A tryptophan on a β-strand was the landmark of this binding site, with side chains from both helices of a 74-residue minibinder gathered around it. It belonged to the target, a type II toxin-antitoxin system HicB family antitoxin from Phycisphaerae. All structures here were computed, and so was each gain or loss in binding, with no experiment to check them.

Target sequence: MRQRYHTIIRPEANGWFVGWVEEVPGTITSGKSLSECRDKLRRSLSLMIETYRDEARAGLTAGCIQESVEIDVDDANTHVVEPAHA

Starting binder: SPREELRRLIEELMELLERRGRQIRRVIAKAPKIGDDEAEKILDELEMLARVDTVEKMREIREAKRRVIEELLQ

Structure prediction before any mutation:
């Protein structure tokens, strides 16, 4: 199952970067390069999503229906945002 | 009340996230002085704490939501 998340990476002092995932609190990360920050951010996202999924799945029983849903947000919120470069 | 507790927990989560961001930026500003390797170690810890503390707060929020629902259904 593929799911889309939106990340923000901001250049900081001394050539560092800080990033976070808009939809997932607690994913704040840092790196000495854009590439490093991006890689660390993907790891942080995976860890947090795995944790939240495990907690949600603790309630599963044999009768539960599991489905995927895809929604469109309006165009004002649909964006392709390029992070700033170091 | 359960609703007030829920609101307070949400505010605490927002404050936690802002505080972690400030701490991280503060360490980054000191990196030339303390060295990149030391800064990375400290940042790794702050980032891990942000994840752990957020998970803990989210659990508290979920429990507070459950109590609000129970009150509505009594």
């Amino acid at each position: 199952m593929r799911q889309r998340y939106h990340t923000i990476i901001r250049p900081e002092a001394n050539g560092w970067f800080v990033g976070w995932v808009e939809e997932v609190p607690g994913t704040i990360t840092s790196g000495k390069s854009l590439s490093e920050c991006r890689d660390k951010l993907r790891r942080s996202l995976s860890l947090m999503i795995e944790t939240y999924r495990d907690e949600a799945r603790a309630g599963l029983t044999a009768g539960c229906i599991q489905e995927s849903v895809e929604i469109d947000v309006d165009d004002a919120n649909t964006h392709v945002v390029e992070p700033a470069h170091a | 009340s359960p609703r007030e507790e829920l609101r307070r927990l949400i505010e605490e989560l927002m404050e936690l996230l802002e505080r972690r961001g400030r701490q991280i930026r503060r360490v980054i500003a000191k990196a030339p002085k303390i060295g990149d390797d030391e800064a990375e170690k400290i940042l790794d810890e702050l980032e891990m704490l942000a994840r752990v503390d957020t998970v803990e707060k989210m659990r508290e929020i979920r429990e507070a939501k459950r109590r609000v629902i129970e009150e509505l259904l009594q």

That tryptophan, the target's Trp16, met the binder's Ile28 and Ala31 from helix 1 and Asp36, Ala39, Glu40 and Leu43 from helix 2. Helix 2 continued past the target's Ser30 and Lys40 to a helical surface bearing Met48, Tyr52 and Glu55. Each design added mutations to the best binder so far, called the template, and was compared with it.

The first design carried I10K, and its predicted binding was stronger. Neither isoleucine nor lysine at this helix 1 position made steady contact with the target. Farther away, the binder's Arg51 gained a contact with the target's Leu47, but the contacts offered no direct explanation for the improvement. This design became the template.

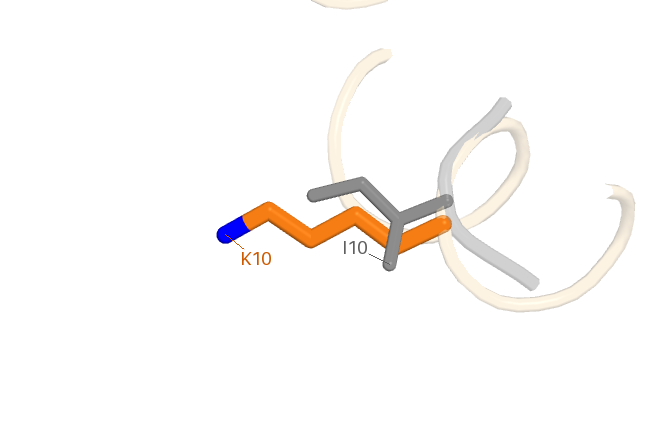
The I10K site, with no target residue near enough to draw; close-ups show old side chains in gray, new ones in orange and target residues in blue. Each close-up shows one of several predicted models, with close polar atoms joined by dashes; only those that persist from model to model count as bonds in the text.

E47H, R51T and M58Q together were predicted to destabilize the complex severely, and the binder could not be placed reliably. In the template, the binder's Glu47 hydrogen-bonded to the backbone and side chain of the target's Ser30 and formed a salt bridge with its Lys40. The binder's Arg51 lay against the target's Leu47 and Met48, and its Met58 against Tyr52. Histidine lacks the negative charge, and threonine and glutamine offer less nonpolar surface, so any of the three could have contributed.

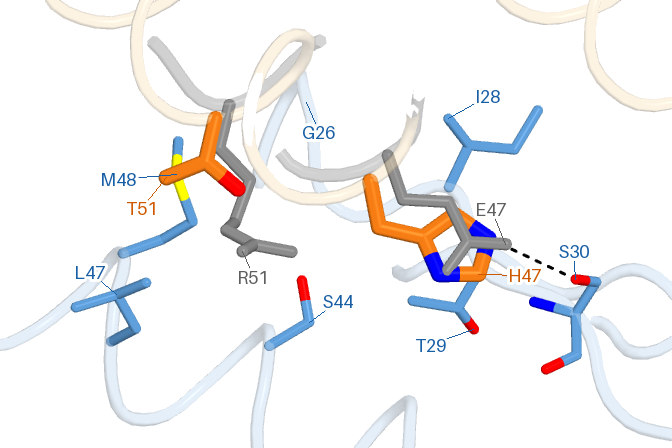
E47H and R51T, with target residues including Thr29, Ser30, Leu47 and Met48.

With I24P, L43K and D44L, predicted binding was much weaker, and the model found no trustworthy arrangement. The binder's Ile24 had touched the target's Ile28, its Leu43 had rested on Trp16, and its Asp44 had paired with Lys40. Proline tends to break a helix, lysine brought charge to a nonpolar contact, and leucine cannot form a salt bridge. These effects could not be separated.

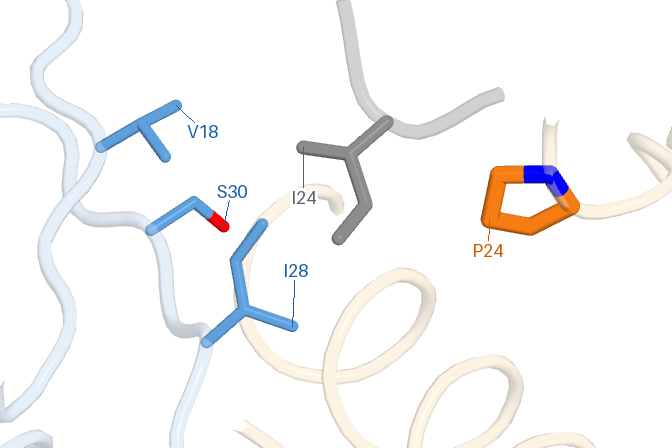
I24P laid onto the template's pose, near the target's Val18, Ile28 and Ser30.

Combining R25H, A39F and E47D also made predicted binding far weaker and left the binder's position uncertain. The binder's Arg25 had lain along the target's Glu12, and its small Ala39 against Trp16, where phenylalanine might have been crowded. Aspartate kept the charge of the binder's Glu47 but offered less reach toward the target's Ser30 and Lys40.

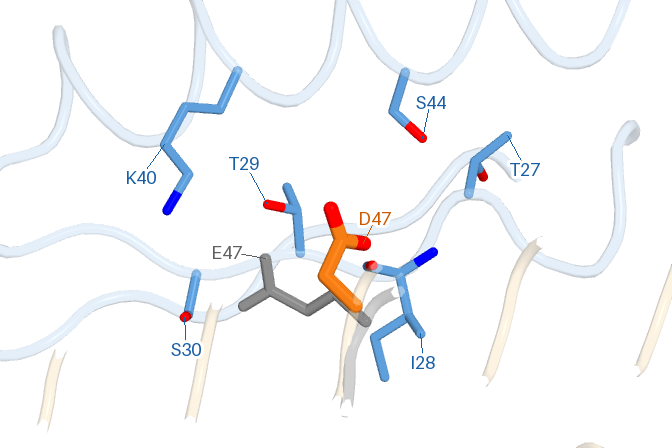
E47D, with target residues including Thr29, Ser30 and Lys40.

The design with I24L, L43V and R62T was predicted to destabilize the complex greatly. The binder's Leu24 still met the target's Ile28, but its shorter Val43 only grazed Trp16 and Ser30, and its Thr62 lost the arginine's salt bridge to Glu55. The binder shifted, and its own Ile28 left the target's Glu12 and Ala13. Shortening side chains at two distant points may have loosened the whole fit.

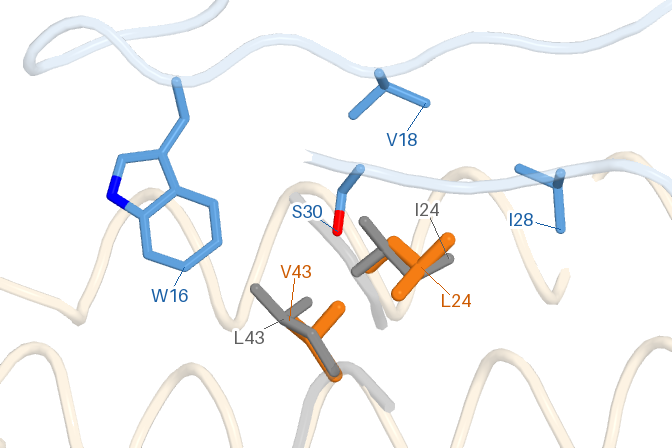
I24L and L43V beside the target's Trp16, Val18, Ile28 and Ser30.

Predicted binding was stronger with L16M, T54S and I69A. Binder positions 16 and 69 had no lasting target contact before or after. The binder's Thr54 had touched the target's Pro25, Gly26 and Met48, whereas serine kept only Pro25, and the neighboring Val55 gained a contact with the target's Glu55. Removing a methyl group may have let helix 2 settle differently, although no mutation was tested alone. All three entered the template.

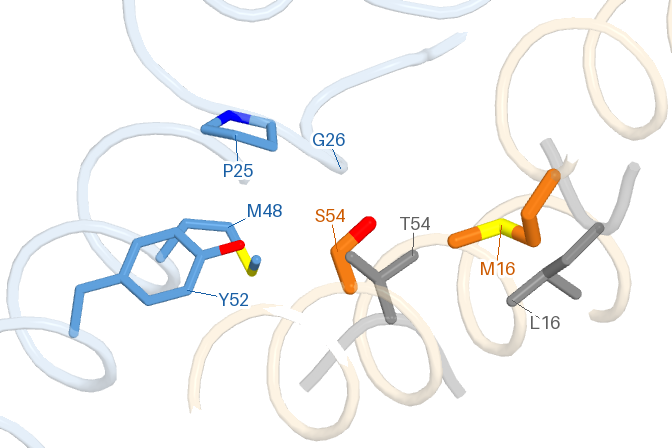
T54S and L16M, with the target's Pro25, Gly26, Met48 and Tyr52.

G21L, D37E and I42K left predicted binding essentially unchanged. In helix 1, the binder's Gly21 had skimmed the target's Ile28, and leucine made a similarly faint contact with Val18. The other two positions stayed clear of the target. The binder's Arg25 gained a salt bridge with the target's Glu12 while its Arg51 lost Leu47, possibly an even trade. The template was kept.

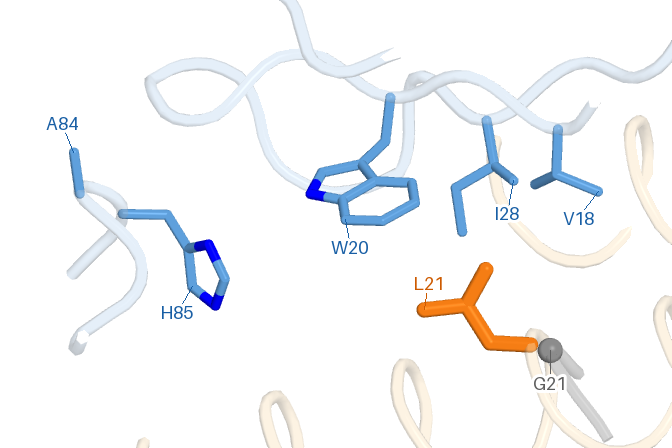
G21L, with target residues including Val18, Trp20 and Ile28.

A design bearing I28M, P32T and R51F had weaker predicted binding. Methionine at binder position 28 kept the backbone hydrogen bond to the target's Asn14 and the contacts with Glu12 and Trp16, but exchanged Ala13 for Ser30. The binder's Thr32 only brushed Asn14, where proline had sat firmly, while its Phe51 retained Leu47 and Met48. The binder's Ala39 and Glu40 came off Trp16, and its Ser54 off Pro25, suggesting a poorer overall fit.

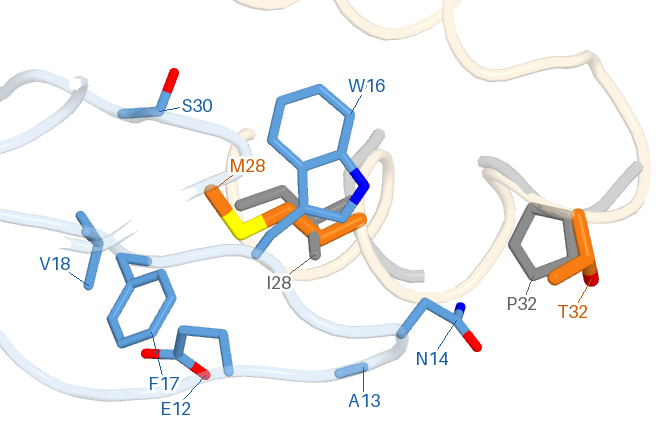
I28M and P32T, with target residues including Glu12, Ala13, Asn14 and Trp16.

I28Y, D36I and R62N were predicted to destabilize the complex substantially. The binder's Tyr28 made new hydrogen bonds to the target's Ser30 and the backbone of Phe17 and Gly31, but left Glu12 and Ala13. Its Ile36 hardly reached Trp16 and Lys32, and its Asn62 lost the salt bridge to Glu55. The binder's Ala31 and Ala39 also left Trp16, and its Pro32 left Asn14, perhaps displaced by the bulky ring. New hydrogen bonds were no guarantee of a better design.

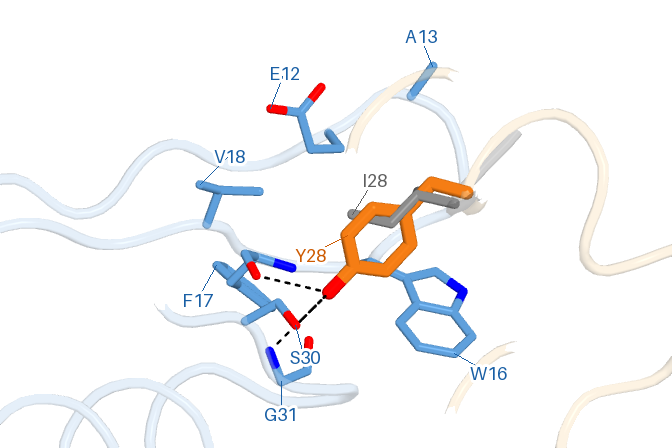
I28Y, with target residues including Trp16, Phe17, Ser30 and Gly31.

Predicted binding became far weaker with R20E, R25E and P32L, and no dependable pose emerged. The binder's Arg20 had made no steady contact, but its Arg25 had lain against the target's Glu12, which could repel a glutamate. Leucine also replaced the binder's compact Pro32 beside the target's Asn14. Either change might have unsettled helix 1.

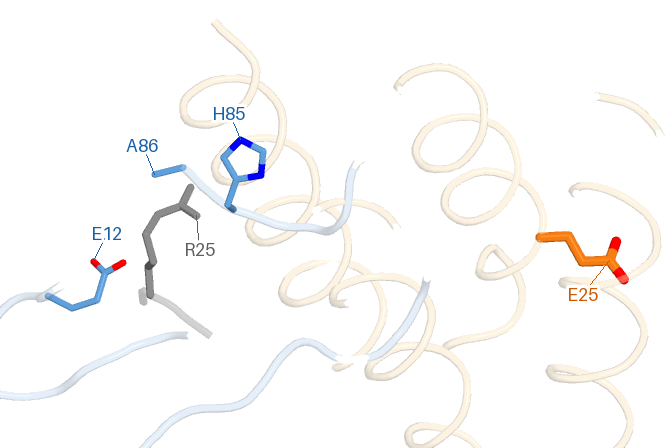
R25E laid onto the template's pose, with the target's Glu12, His85 and Ala86.

On its own, I42K made no appreciable difference to predicted binding. This helix 2 position lacked steady target contact with either side chain. The binder's Val55 lost its contact with the target's Glu55, at no evident cost, and the mutation was not kept.

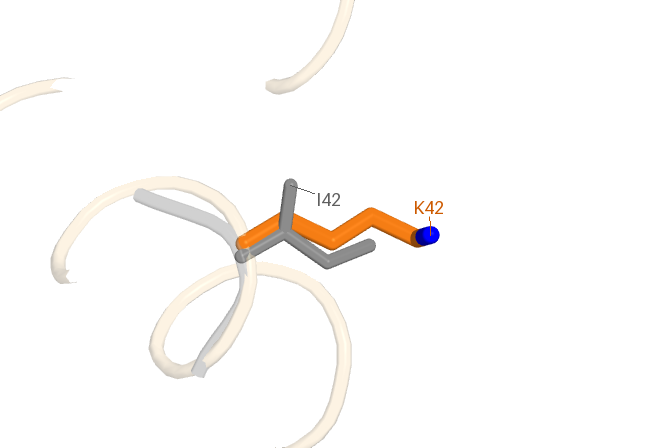
The I42K site, with no target residue close enough to draw.

P32I, A50V and V55G were predicted to destabilize the complex strongly, leaving the binding geometry unresolved. The binder's Val55 had nestled among the target's Met48, Thr51, Tyr52 and Glu55. Glycine removed that side chain and is also a poor helix former. The binder's Ala50 had only skirted the target's Gly26 and Ile28, and its Pro32 had met Asn14, so branched replacements there may have added to the trouble.

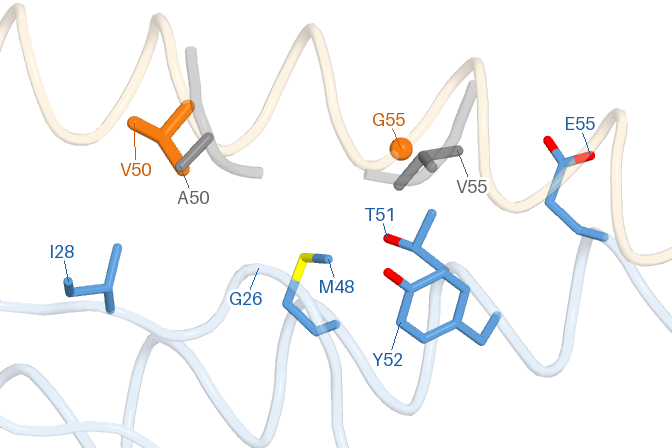
V55G and A50V laid onto the template's pose, with target residues including Gly26, Ile28, Met48 and Tyr52.

K33E was predicted to be about neutral for binding. Although it reversed a charge, neither side chain at this helix 1 position engaged the target, which probably explained the indifference. The template stayed as it was.

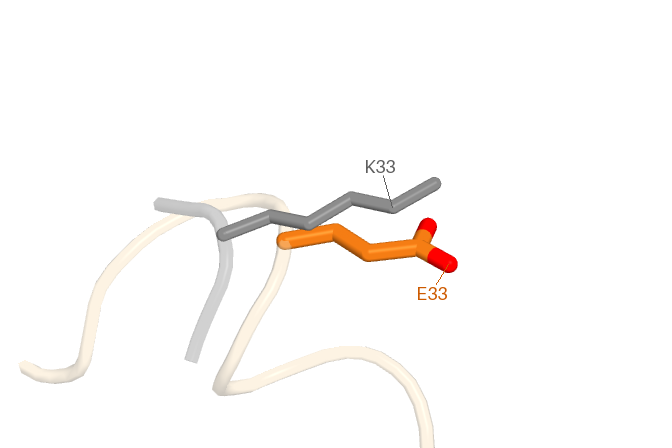
The K33E site, with no target residue within drawing range.

Much weaker predicted binding followed L17K, I28E and L43Y, and the model could not settle on a placement. Glutamate put a negative charge where the binder's Ile28 had fitted against the target's Glu12, Ala13 and Trp16. Tyrosine demanded more room than the binder's Leu43 had taken beside Trp16, and lysine replaced a leucine lightly touching the target's Pro25, Gly26 and Ala84. Charge and crowding were both plausible causes.

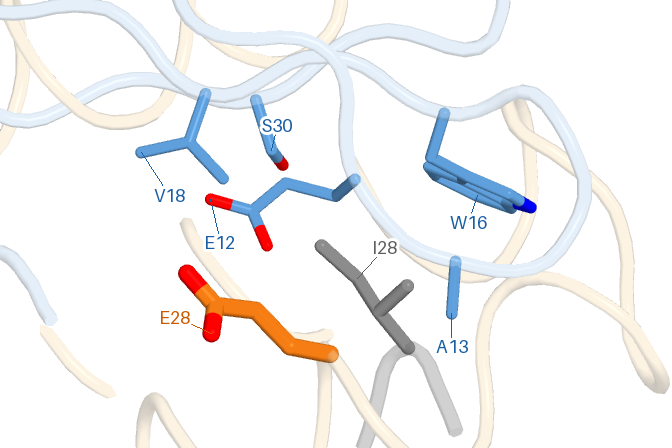
I28E laid onto the template's pose, with target residues including Glu12, Ala13 and Trp16.

G21L, A31T and D53E were predicted to stabilize the complex. The binder's Thr31 kept alanine's contact with the target's Trp16 and added a hydrogen bond to Asn14, a suitable job for a residue with both a methyl and a hydroxyl group. The binder's Leu21 now lay firmly against the target's Ile28, while its Glu53, like the aspartate, made no steady contact. Its Arg25 gained a salt bridge to Glu12, and its Ala39 left Trp16. Because G21L had appeared in a neutral design, A31T was an attractive but unproven explanation. All three joined the template.

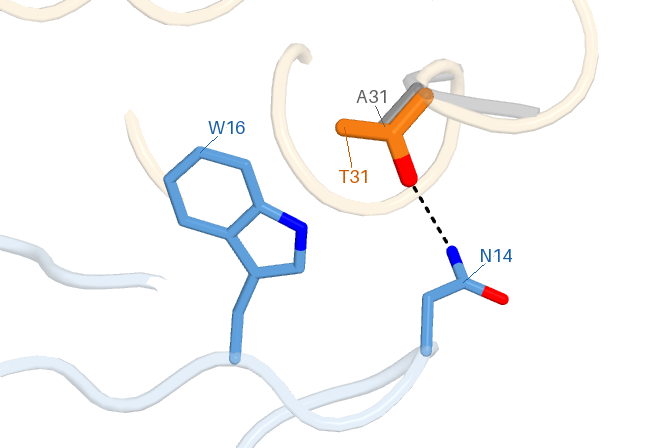
A31T beside the target's Asn14 and Trp16.

With E47D alone, predicted binding was far weaker. Aspartate touched and hydrogen-bonded to the target's Thr29, but lost glutamate's hydrogen bonds to Ser30 and its salt bridge to Lys40. The binder's Ile24, Glu40 and Ser54 also lost contacts, with the target's Ile28, Trp16 and Pro25 respectively. Since the charge was the same, the missing methylene apparently left the carboxylate short of its partners. This may also have contributed to the earlier loss with E47D.

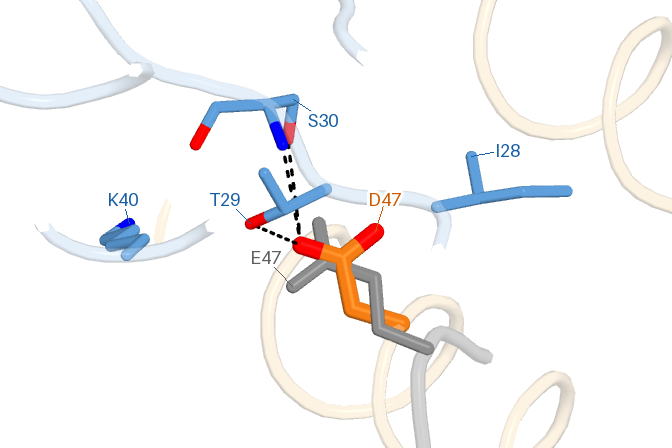
E47D with the target's Ile28, Thr29, Ser30 and Lys40.

L43I had little effect on predicted binding and was not retained. Isoleucine, the same size as leucine, still rested on the target's Trp16, which probably accounted for the tolerance. The binder's Ile24, Asp36 and Val55 lost contacts with the target's Ile28, Trp16 and Met48 respectively, without a clear penalty.

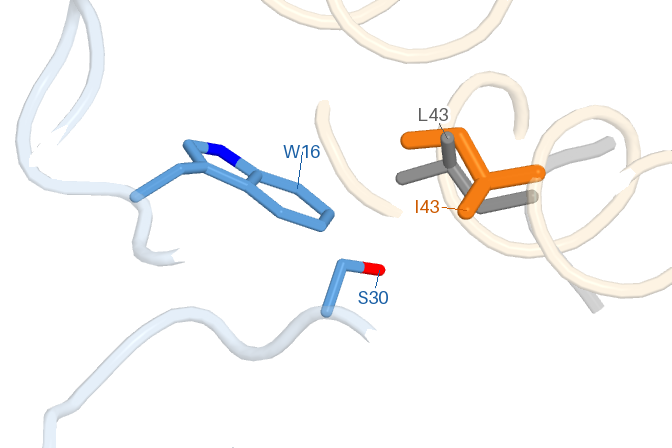
L43I next to the target's Trp16 and Ser30.

R51L was predicted to destabilize the complex. Leucine kept arginine's contacts with the target's Leu47 and Met48, and the binder's Glu47 gained packing against Ser30. However, the binder's Ser54 lost the target's Pro25 and a hydrogen bond to the Gly26 backbone, and its Val55 lost Tyr52. Arginine's long, flexible chain may have seated this stretch of helix better, consistent with the weaker design containing R51F.

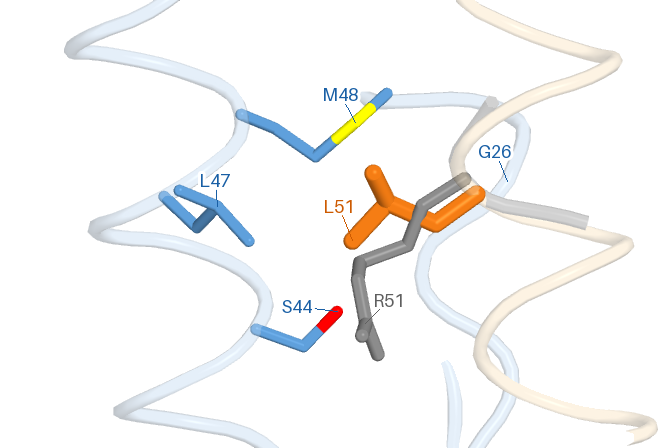
R51L with the target's Gly26, Ser44, Leu47 and Met48.

The best design overall therefore carried I10K, L16M, G21L, A31T, D53E, T54S and I69A. Its interface was modelled with confidence, and its predicted binding was much stronger than that of the starting binder.

Final binder: SPREELRRLKEELMEMLERRLRQIRRVIAKTPKIGDDEAEKILDELEMLARVESVEKMREIREAKRRVAEELLQ

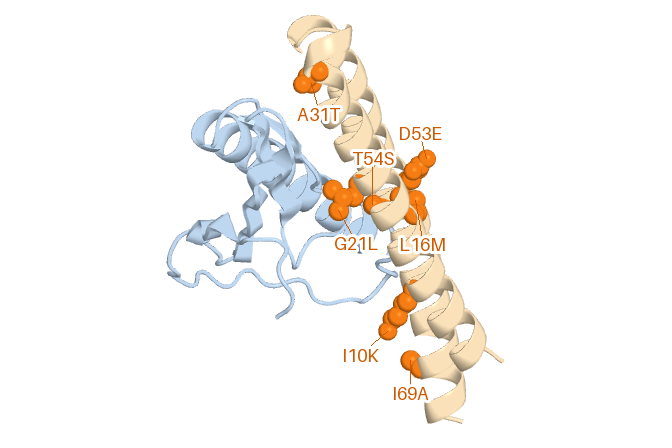
The final complex, with the target in pale blue, the binder in pale orange and side chains that differ from the start as orange spheres.

The predictions most clearly favored two residues tested by single mutations: glutamate at binder position 47, long enough to reach the target's Ser30 and Lys40, and arginine at 51, lying across Leu47 and Met48. Around the target's Trp16 and Asn14, they favored leucine or isoleucine at binder position 43 and, on evidence from combined mutations, isoleucine at 28, threonine at 31 and proline at 32.

Other preferences also rested on combinations. The favored binder placed Leu21 and Ile24 against the target's Ile28, a small Ser54 beside Pro25 and Gly26, and nonpolar Val55 and Met58 by Tyr52. Its charges complemented the target's, with Arg25 facing Glu12, Asp44 facing Lys40, and Arg59 and Arg62 facing Glu55. The predictions argued against shortening the binder's Glu47 or swapping its Arg51 for leucine and, more tentatively, against bulky rings or new charges beside the target's Trp16, lost salt bridges, and proline or glycine within the contacting helices.